A nanobody for this site on a bacterial heavy metal sensor histidine kinase faces a mixed chemical problem. The largely helical surface sets leucines and isoleucines beside glutamates, lysine and arginine. Covering greasy side chains is generally favorable, but stripping water from a charge is costly unless the charge finds a partner.

The target sequence is: MKSLPIVWQRLVDPEGNTCGRCGNTHESVLAAVEALKEILKPLDVAPILETREIDSESFRVDPSQSNRIWIAGKPIEEWLDAKVSSSCCDTVCEGAHCRTLEIGDRTFEVIPPGMVIKAALIAASKMVDSAKRAGGCACDTGCCTHRHSPF

The starting nanobody is: QVQLQESGGGLVQPGGSLRLSCAASGFTFSDYIMYWVRQAPEKGLEWVSTILPNSDIPYYKDSVKGRFTVSRDNAKNTLYLQMNSLKPEDAAQYYCAKLDEEDANPWKNFDSRGQGTQVTVSS

Predicted structure:
Amino acid sequence: MKSLPIVWQRLVDPEGNTCGRCGNTHESVLAAVEALKEILKPLDVAPILETREIDSESFRVDPSQSNRIWIAGKPIEEWLDAKVSSSCCDTVCEGAHCRTLEIGDRTFEVIPPGMVIKAALIAASKMVDSAKRAGGCACDTGCCTHRHSPF
Amino acid sequence: QVQLQESGGGLVQPGGSLRLSCAASGFTFSDYIMYWVRQAPEKGLEWVSTILPNSDIPYYKDSVKGRFTVSRDNAKNTLYLQMNSLKPEDAAQYYCAKLDEEDANPWKNFDSRGQGTQVTVSS
């Protein structure tokens, strides 16, 4: 069974609290993982969620490290062809400029479940393609491997 | 305005085949993950299959893997489900849907669902 690692990183203060957008993103990630378990099970792929915390000192140095997701070792924005930006964050973050994702003309302070699902399915598709490239292509022409290969 | 119209259902015997179609309009079809769900009488929605945009990589529920084939034609804005070796447990109303990035739970409540198309399998 192969694993699809999903890493969720956010600021956690000494009391164990995080900001509102990070709390809502956590709920999104949990919902997405539940859906992905069903979708990926027939491929013998398990989504494995790892949560990471940064403390207030690390957050002050680089606030963009909070509300961050990696899927299969790659940032979610790379899977989605999205842009990272920032917006003012009031609660635990004390007015810092916290990470957002931009897709087209839309900005997401909370990363919704559908975005996590989409990115994870794209990532999982590359795991299947790698197995196909290692085992060969269903058609005998190079078009299958060259046109769909990441490289 | 998103519109999805399913067709191609009908009555078949066990072991038979059907091909479902889903005509899409009101959005850039080629940008979206598309999926099939189904609903049997007095049951909730059940995910059946998902297909990625651009690479056409499919995902299937375990009970239909090897029997169903999802495909898409981005030039015609149409999603397909080829269903072979049909079983009585496949009888359901079938719906297509697009995955919105903002979906909280795409299997439970999708507002872009069409009317669906009925698949009946009788011995």

Every structure and binding outcome here comes from computation, not measurement. Numbering runs sequentially along each chain, not by an antibody scheme. Mutations are always in the binder, and each design is made from and compared with the running best, initially the starting nanobody.

## Design 1

With serine 55 to asparagine and tyrosine 59 to valine, does the binder become less sticky? Yes, it is predicted to be far less sticky.

In the CDR2 loop, Tyr59 lies against target Ile39, Leu40, Leu43 and Leu121 and hydrogen-bonds to the backbone of Leu121 and Ser125. The variant has no reliable placement. Since Ser55 makes no lasting contact, valine's missing ring and hydroxyl are the likelier cause.

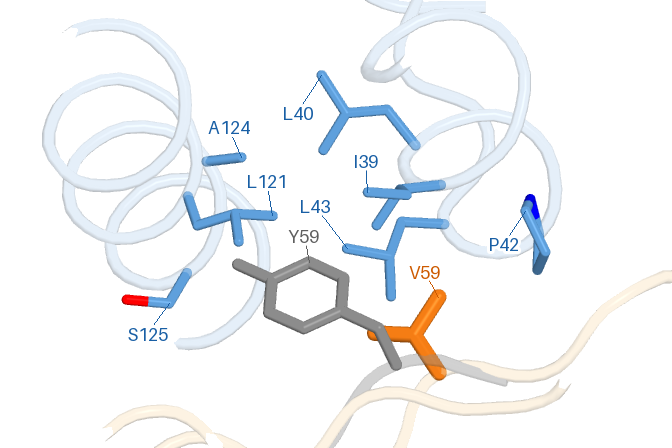
Tyrosine 59 to valine near target Ile39 and Leu121, with the old side chain gray, the new orange and the target blue. In every panel, a dashed line is a polar contact in that particular model; the discussion ignores those that don't recur across predictions.

## Design 2

How does binding shift, if at all, with isoleucine 33 to glutamine and glutamate 101 to methionine? Predicted binding shifts downward.

In CDR1, Gln33 still touches target Lys118. In CDR3, Met101 keeps a backbone hydrogen bond to target Gly114 but loses glutamate's salt bridge to Lys118 and its contacts with Met115. These uncompensated losses may explain the decline, though Gln33 could contribute.

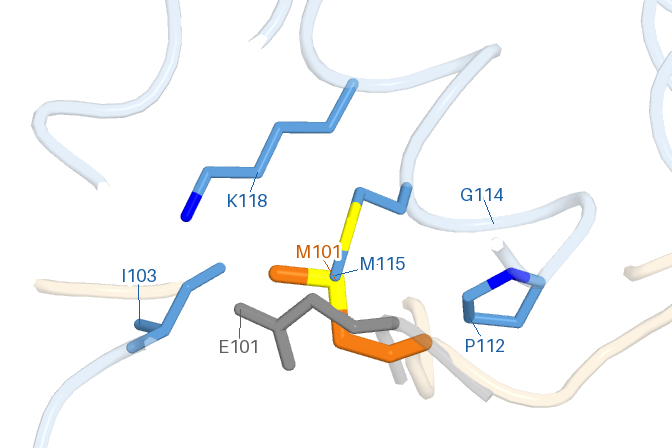
Glutamate 101 to methionine beside target Gly114, Met115 and Lys118.

## Design 3

Do leucine 52 to aspartate, isoleucine 57 to asparagine and glutamate 102 to arginine disrupt association? Yes, modelled association is severely disrupted.

Leu52 and Ile57 originally cover target Leu121 and Ser125, while Glu102 pairs with target Arg106. No convincing complex emerges, plausibly because nonpolar packing is lost and like charges now meet.

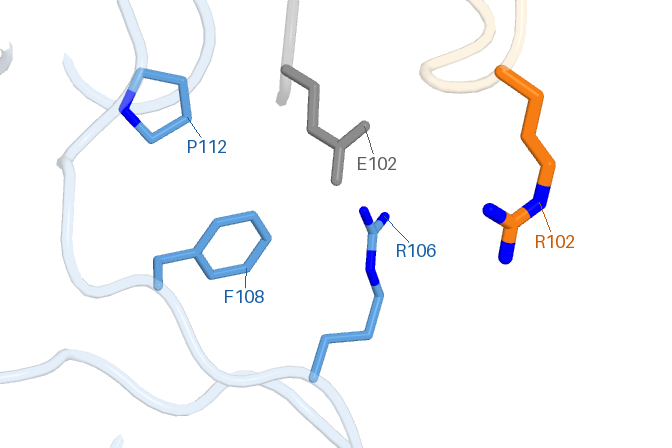
Glutamate 102 to arginine, overlaid on the earlier pose, near target Arg106 and Phe108.

## Design 4

Is the binder less sticky with isoleucine 33 to tryptophan, serine 55 to tyrosine and tyrosine 59 to phenylalanine? Yes, much less so in the prediction, and its position is uncertain.

Phenylalanine keeps the ring but lacks the hydroxyl that can bond to the target backbone at Leu121 and Ser125. That may matter, as may the added bulk at binder positions 33 and 55.

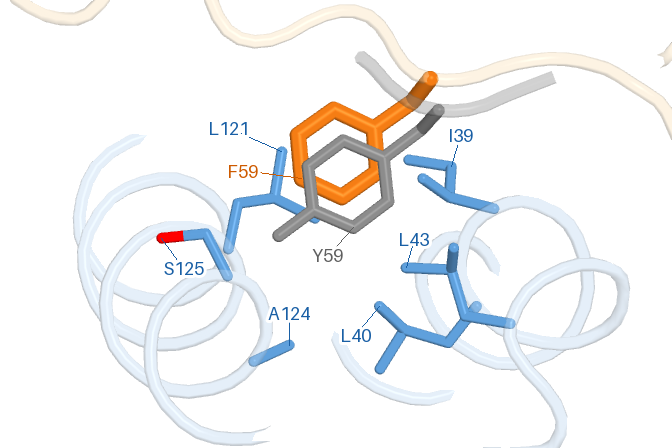
Tyrosine 59 to phenylalanine beside target Leu121 and Ser125.

## Design 5

What happens to binding with isoleucine 33 to leucine and tyrosine 59 to proline? Computed binding falls steeply.

No dependable pose remains. Leucine is a mild substitution beside target Lys118, so suspicion falls on proline, which removes the ring spanning two target helices and restricts the binder's backbone.

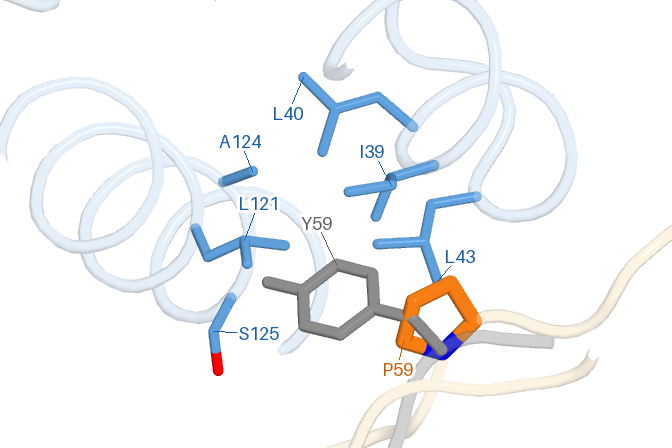
Tyrosine 59 to proline among target Ile39, Leu43 and Leu121.

## Design 6

Is association disrupted by glutamate 102 to tyrosine and tryptophan 107 to glutamate? Yes, a large disruption is predicted.

Trp107 originally rests on target Ile39 and hydrogen-bonds to Glu38. A glutamate there could repel Glu38, while Tyr102 cannot keep the salt bridge to target Arg106. Without a trustworthy pose, both remain inferences.

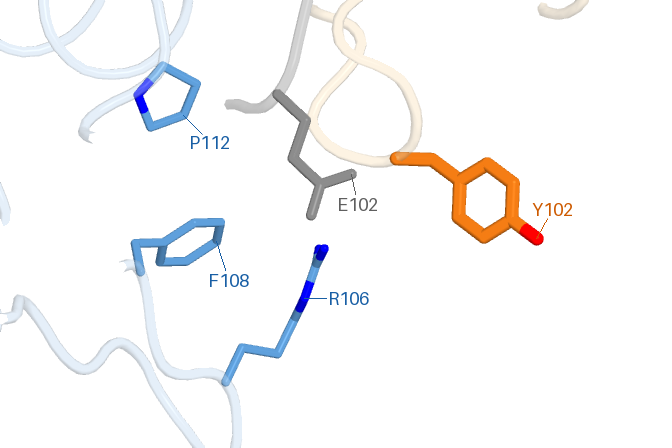
Glutamate 102 to tyrosine, overlaid on the earlier pose, near target Arg106 and Phe108.

## Design 7

Do glutamate 101 to lysine and alanine 104 to leucine reduce stickiness? Yes, expected stickiness drops sharply.

Ala104 only grazes target Ala31 and Pro113, whereas Glu101 pairs with target Lys118. Reversing that charge probably creates repulsion, although the variant cannot be placed well enough to check.

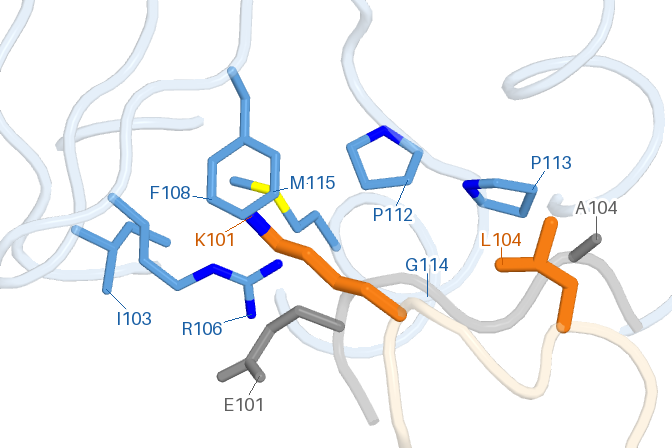
Glutamate 101 to lysine and alanine 104 to leucine, overlaid on the earlier pose, near target Arg106 and Pro113.

## Design 8

Which way, if either, does binding move with isoleucine 57 to threonine and tyrosine 59 to lysine? It is predicted to move far downward.

The binder finds no settled position. Lysine would bring a charge into the target's nonpolar cluster around Leu40 and Leu43, and threonine offers less greasy surface to target Ser125.

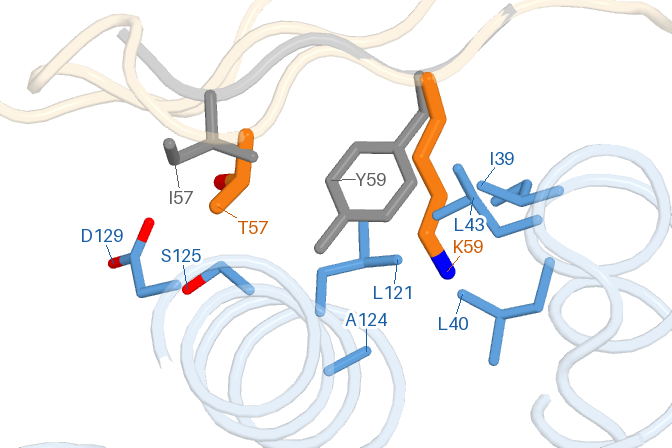
Tyrosine 59 to lysine and isoleucine 57 to threonine, overlaid on the earlier pose, near target Leu43 and Ser125.

## Design 9

Do alanine 104 to glutamate, asparagine 105 to serine and phenylalanine 110 to glutamate impair association? Yes, computed association is greatly impaired, with no credible pose.

The contacts do not explain this: Ala104 only brushes the target, and Asn105 and Phe110 have no consistent partner there. A change in CDR3's shape is one possibility.

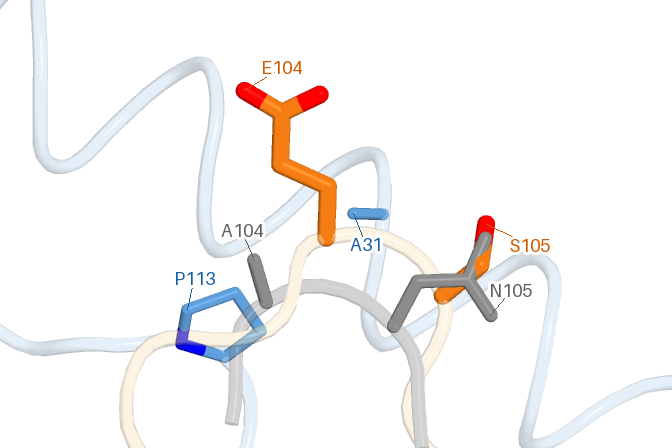
Alanine 104 to glutamate and asparagine 105 to serine near target Ala31 and Pro113.

## Design 10

With leucine 52 to proline, isoleucine 57 to arginine and glutamate 101 to tyrosine, does the binder lose its grip? Yes, its predicted grip is far weaker.

The original side chains meet target Leu121, Ser125 and Lys118, respectively. With two loops altered and no clear bound arrangement, the damage cannot be assigned to one mutation.

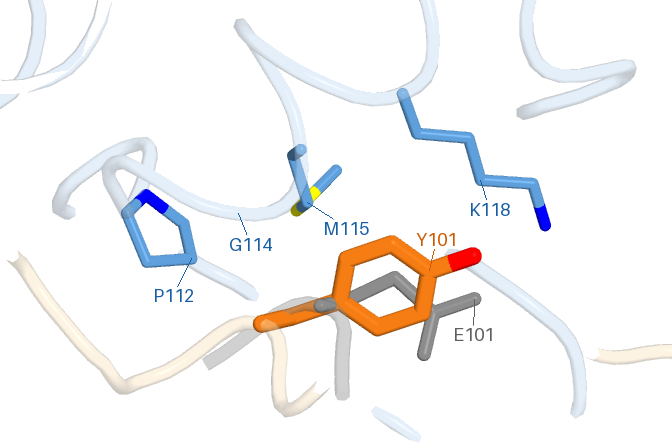
Glutamate 101 to tyrosine, overlaid on the earlier pose, near target Met115 and Lys118.

## Design 11

How does binding respond to alanine 104 to leucine and proline 106 to leucine? Modelled binding shifts downward.

Both positions originally skim the surface. Now Leu104 presses on target Pro112 and Pro113, and Leu106 on target Pro113 and Ile117. Added contact thus does not explain the result; perhaps the loop misses proline's rigidity.

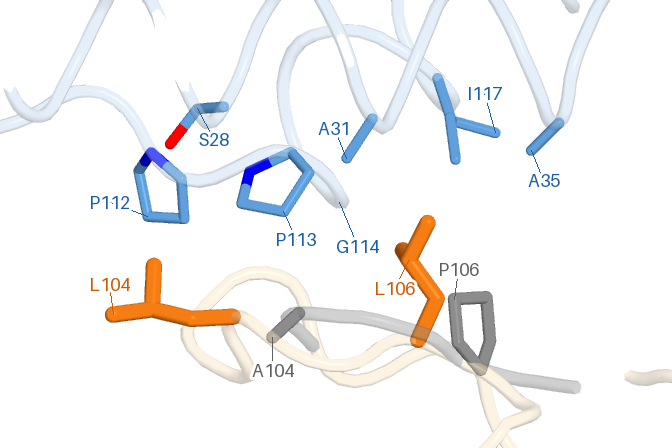
Alanine 104 and proline 106, each to leucine, near target Pro112, Pro113 and Ile117.

## Design 12

Does association suffer with leucine 52 to asparagine, isoleucine 57 to leucine and aspartate 100 to leucine? Yes, it is predicted to suffer heavily.

Polar asparagine seems a poor substitute against target Leu121. However, the pose is unresolved, and the mutations at 57, beside target Ser125, and 100, just reaching target Gly114, may share the blame.

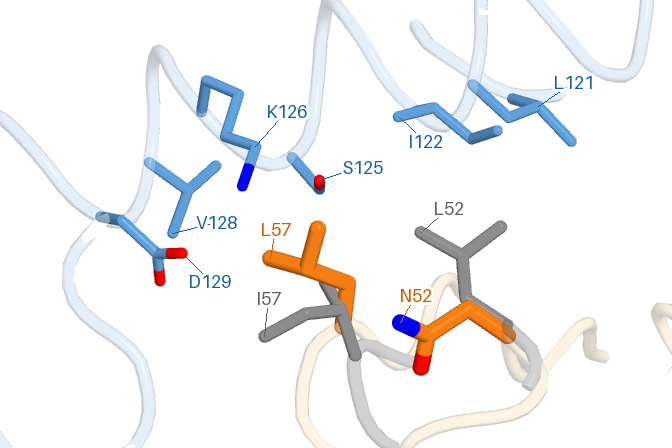
Leucine 52 to asparagine and isoleucine 57 to leucine, overlaid on the earlier pose, near target Leu121 and Ser125.

## Design 13

Do proline 53 to aspartate and asparagine 54 to glycine make the binder less sticky? No, it is predicted to become stickier, and this design becomes the running best.

Neither original residue steadily engages the target. Asp53 now forms a salt bridge with target Lys118, and binder Leu52 gains contact with target Ile122. The charge pair is a likely contributor, while Gly54, still without a partner, may help the loop adjust.

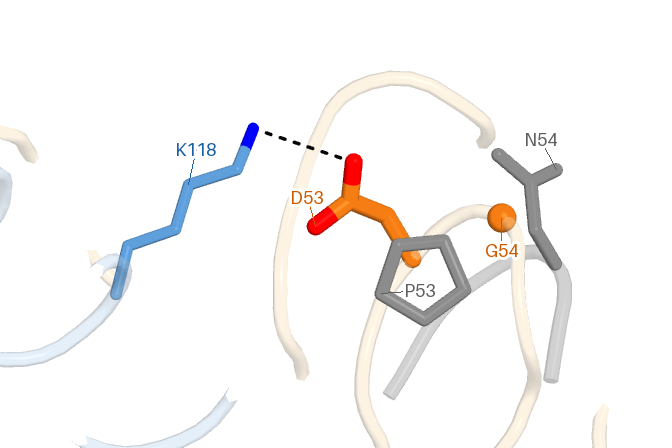
Proline 53 to aspartate and asparagine 54 to glycine near target Lys118.

## Design 14

How does binding shift, if at all, with glutamate 101 to leucine, alanine 104 to lysine and tryptophan 107 to phenylalanine? Predicted binding shifts upward, and all three mutations join the running best.

Before these mutations, Glu101 pairs with target Arg106. Leu101 trades that pairing for packing against target Phe108 and Met115, keeping the backbone bond to Gly114. Phe107 gives up tryptophan's hydrogen bond to target Glu38 but stays on Ala35 and Ile39 and reaches Ile117, which binder Leu99 releases. Binder Lys61 picks up Glu38, while Lys104 makes only glancing contact. A better nonpolar fit may underlie the shared gain.

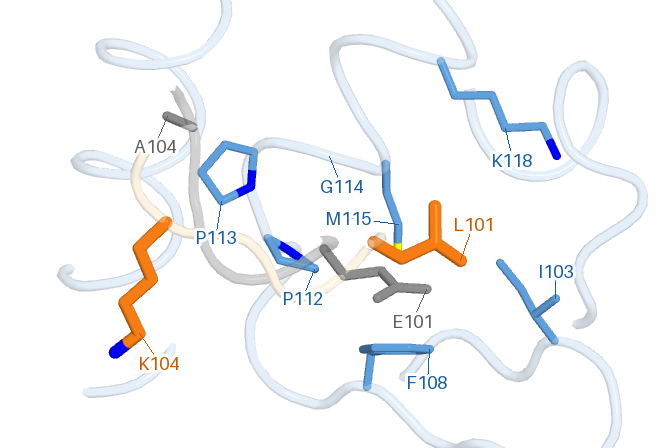
Glutamate 101 to leucine and alanine 104 to lysine near target Phe108, Pro113 and Met115.

## Design 15

Do aspartate 53 to proline and lysine 104 to alanine disrupt association? Yes, predicted association is strongly disrupted.

The salt bridge to target Lys118 disappears, and binder Leu101 loses target Met115. Position 104 hardly meets the target with either side chain, so this result and design 13 together point to Asp53 as important.

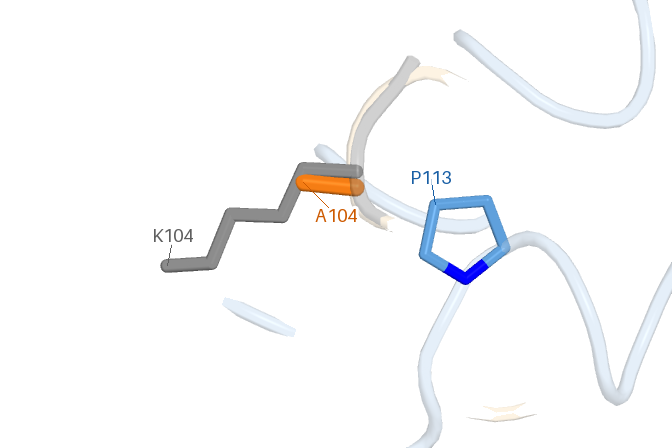
Lysine 104 to alanine beside target Pro113.

## Design 16

Is the binder less sticky with proline 58 to lysine, leucine 101 to glutamate and glutamate 102 to aspartate? No, it is predicted to be about equally sticky, so the running best stands.

Glu101 takes over the salt bridge to target Arg106 as the shorter Asp102 lets go, and Lys58 finds no steady partner. Among other changes, binder Lys104 pairs with target Glu27 while binder Lys61 loses target Glu38. Gains and losses appear to cancel.

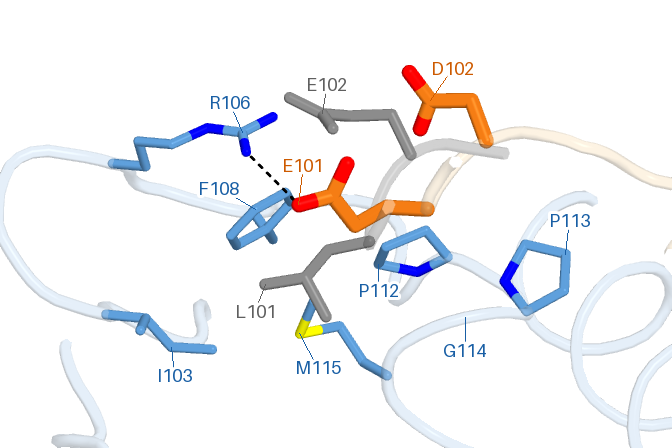
Leucine 101 to glutamate and glutamate 102 to aspartate near target Arg106 and Phe108.

## Design 17

What happens to binding with proline 58 to lysine and phenylalanine 110 to proline? Computed binding rises, and both mutations are kept.

Neither position holds a stable target contact before or after. Binder Leu101 trades target Met115 for packing on Pro112 and Gly114, while binder Glu102 and Pro106 lose target Phe108 and Pro113, respectively. These contacts leave the gain unexplained; an indirect effect on loop shape is possible.

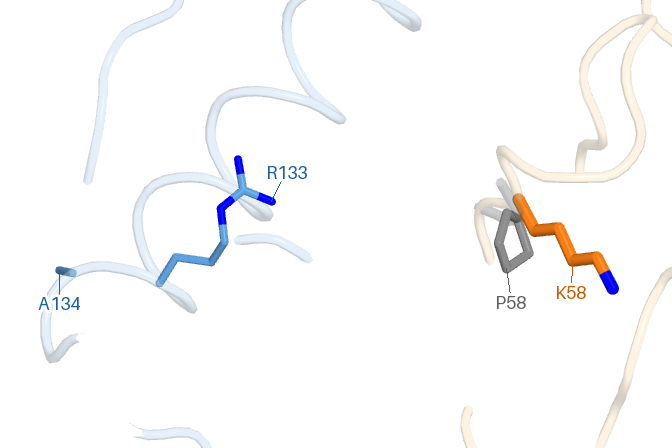
Proline 58 to lysine with target Arg133 and Ala134.

## What the target favors

Design 17 is the best overall, with a confidently modelled interface and far better predicted binding than the start. It carries Asp53, Gly54, Lys58, Leu101, Lys104, Phe107 and Pro110.

Its sequence is: QVQLQESGGGLVQPGGSLRLSCAASGFTFSDYIMYWVRQAPEKGLEWVSTILDGSDIKYYKDSVKGRFTVSRDNAKNTLYLQMNSLKPEDAAQYYCAKLDLEDKNPFKNPDSRGQGTQVTVSS

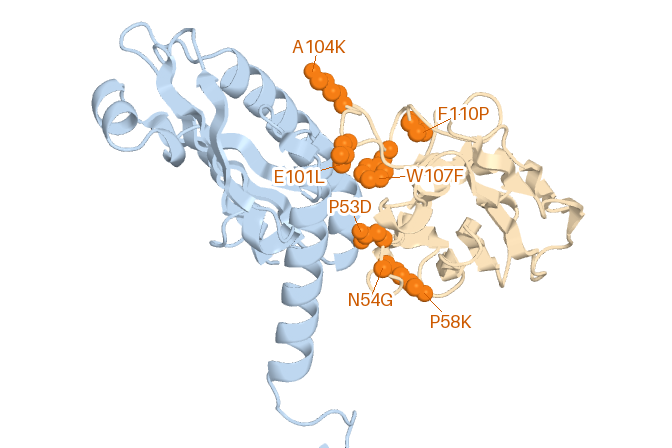
The final complex, with the target pale blue, the binder pale orange and the mutated side chains as orange spheres.

The predictions favor a nonpolar core with well-placed polar partners. In CDR2, that means Tyr59 spanning two target helices and bonding to backbone, aliphatic residues at 52 and 57 over target Leu121, Ile122 and Ser125, and an acidic residue at 53 facing target Lys118. Binder Ile33 also covers that lysine, while framework Trp47 rests on target Glu38 and Ile39.

In CDR3, they favor an aromatic residue at 107 over target Ile39 and a backbone bond from 101 to target Gly114. Either leucine or glutamate can serve at 101, depending on its neighbors.

They argue against replacing Tyr59, making 52 polar, removing Asp53, putting positive charge at 101 or 102, putting glutamate at 107 or 110, or enlarging 104 and 106 merely to add contact. Because every design combines mutations, each of these single-position preferences remains an inference.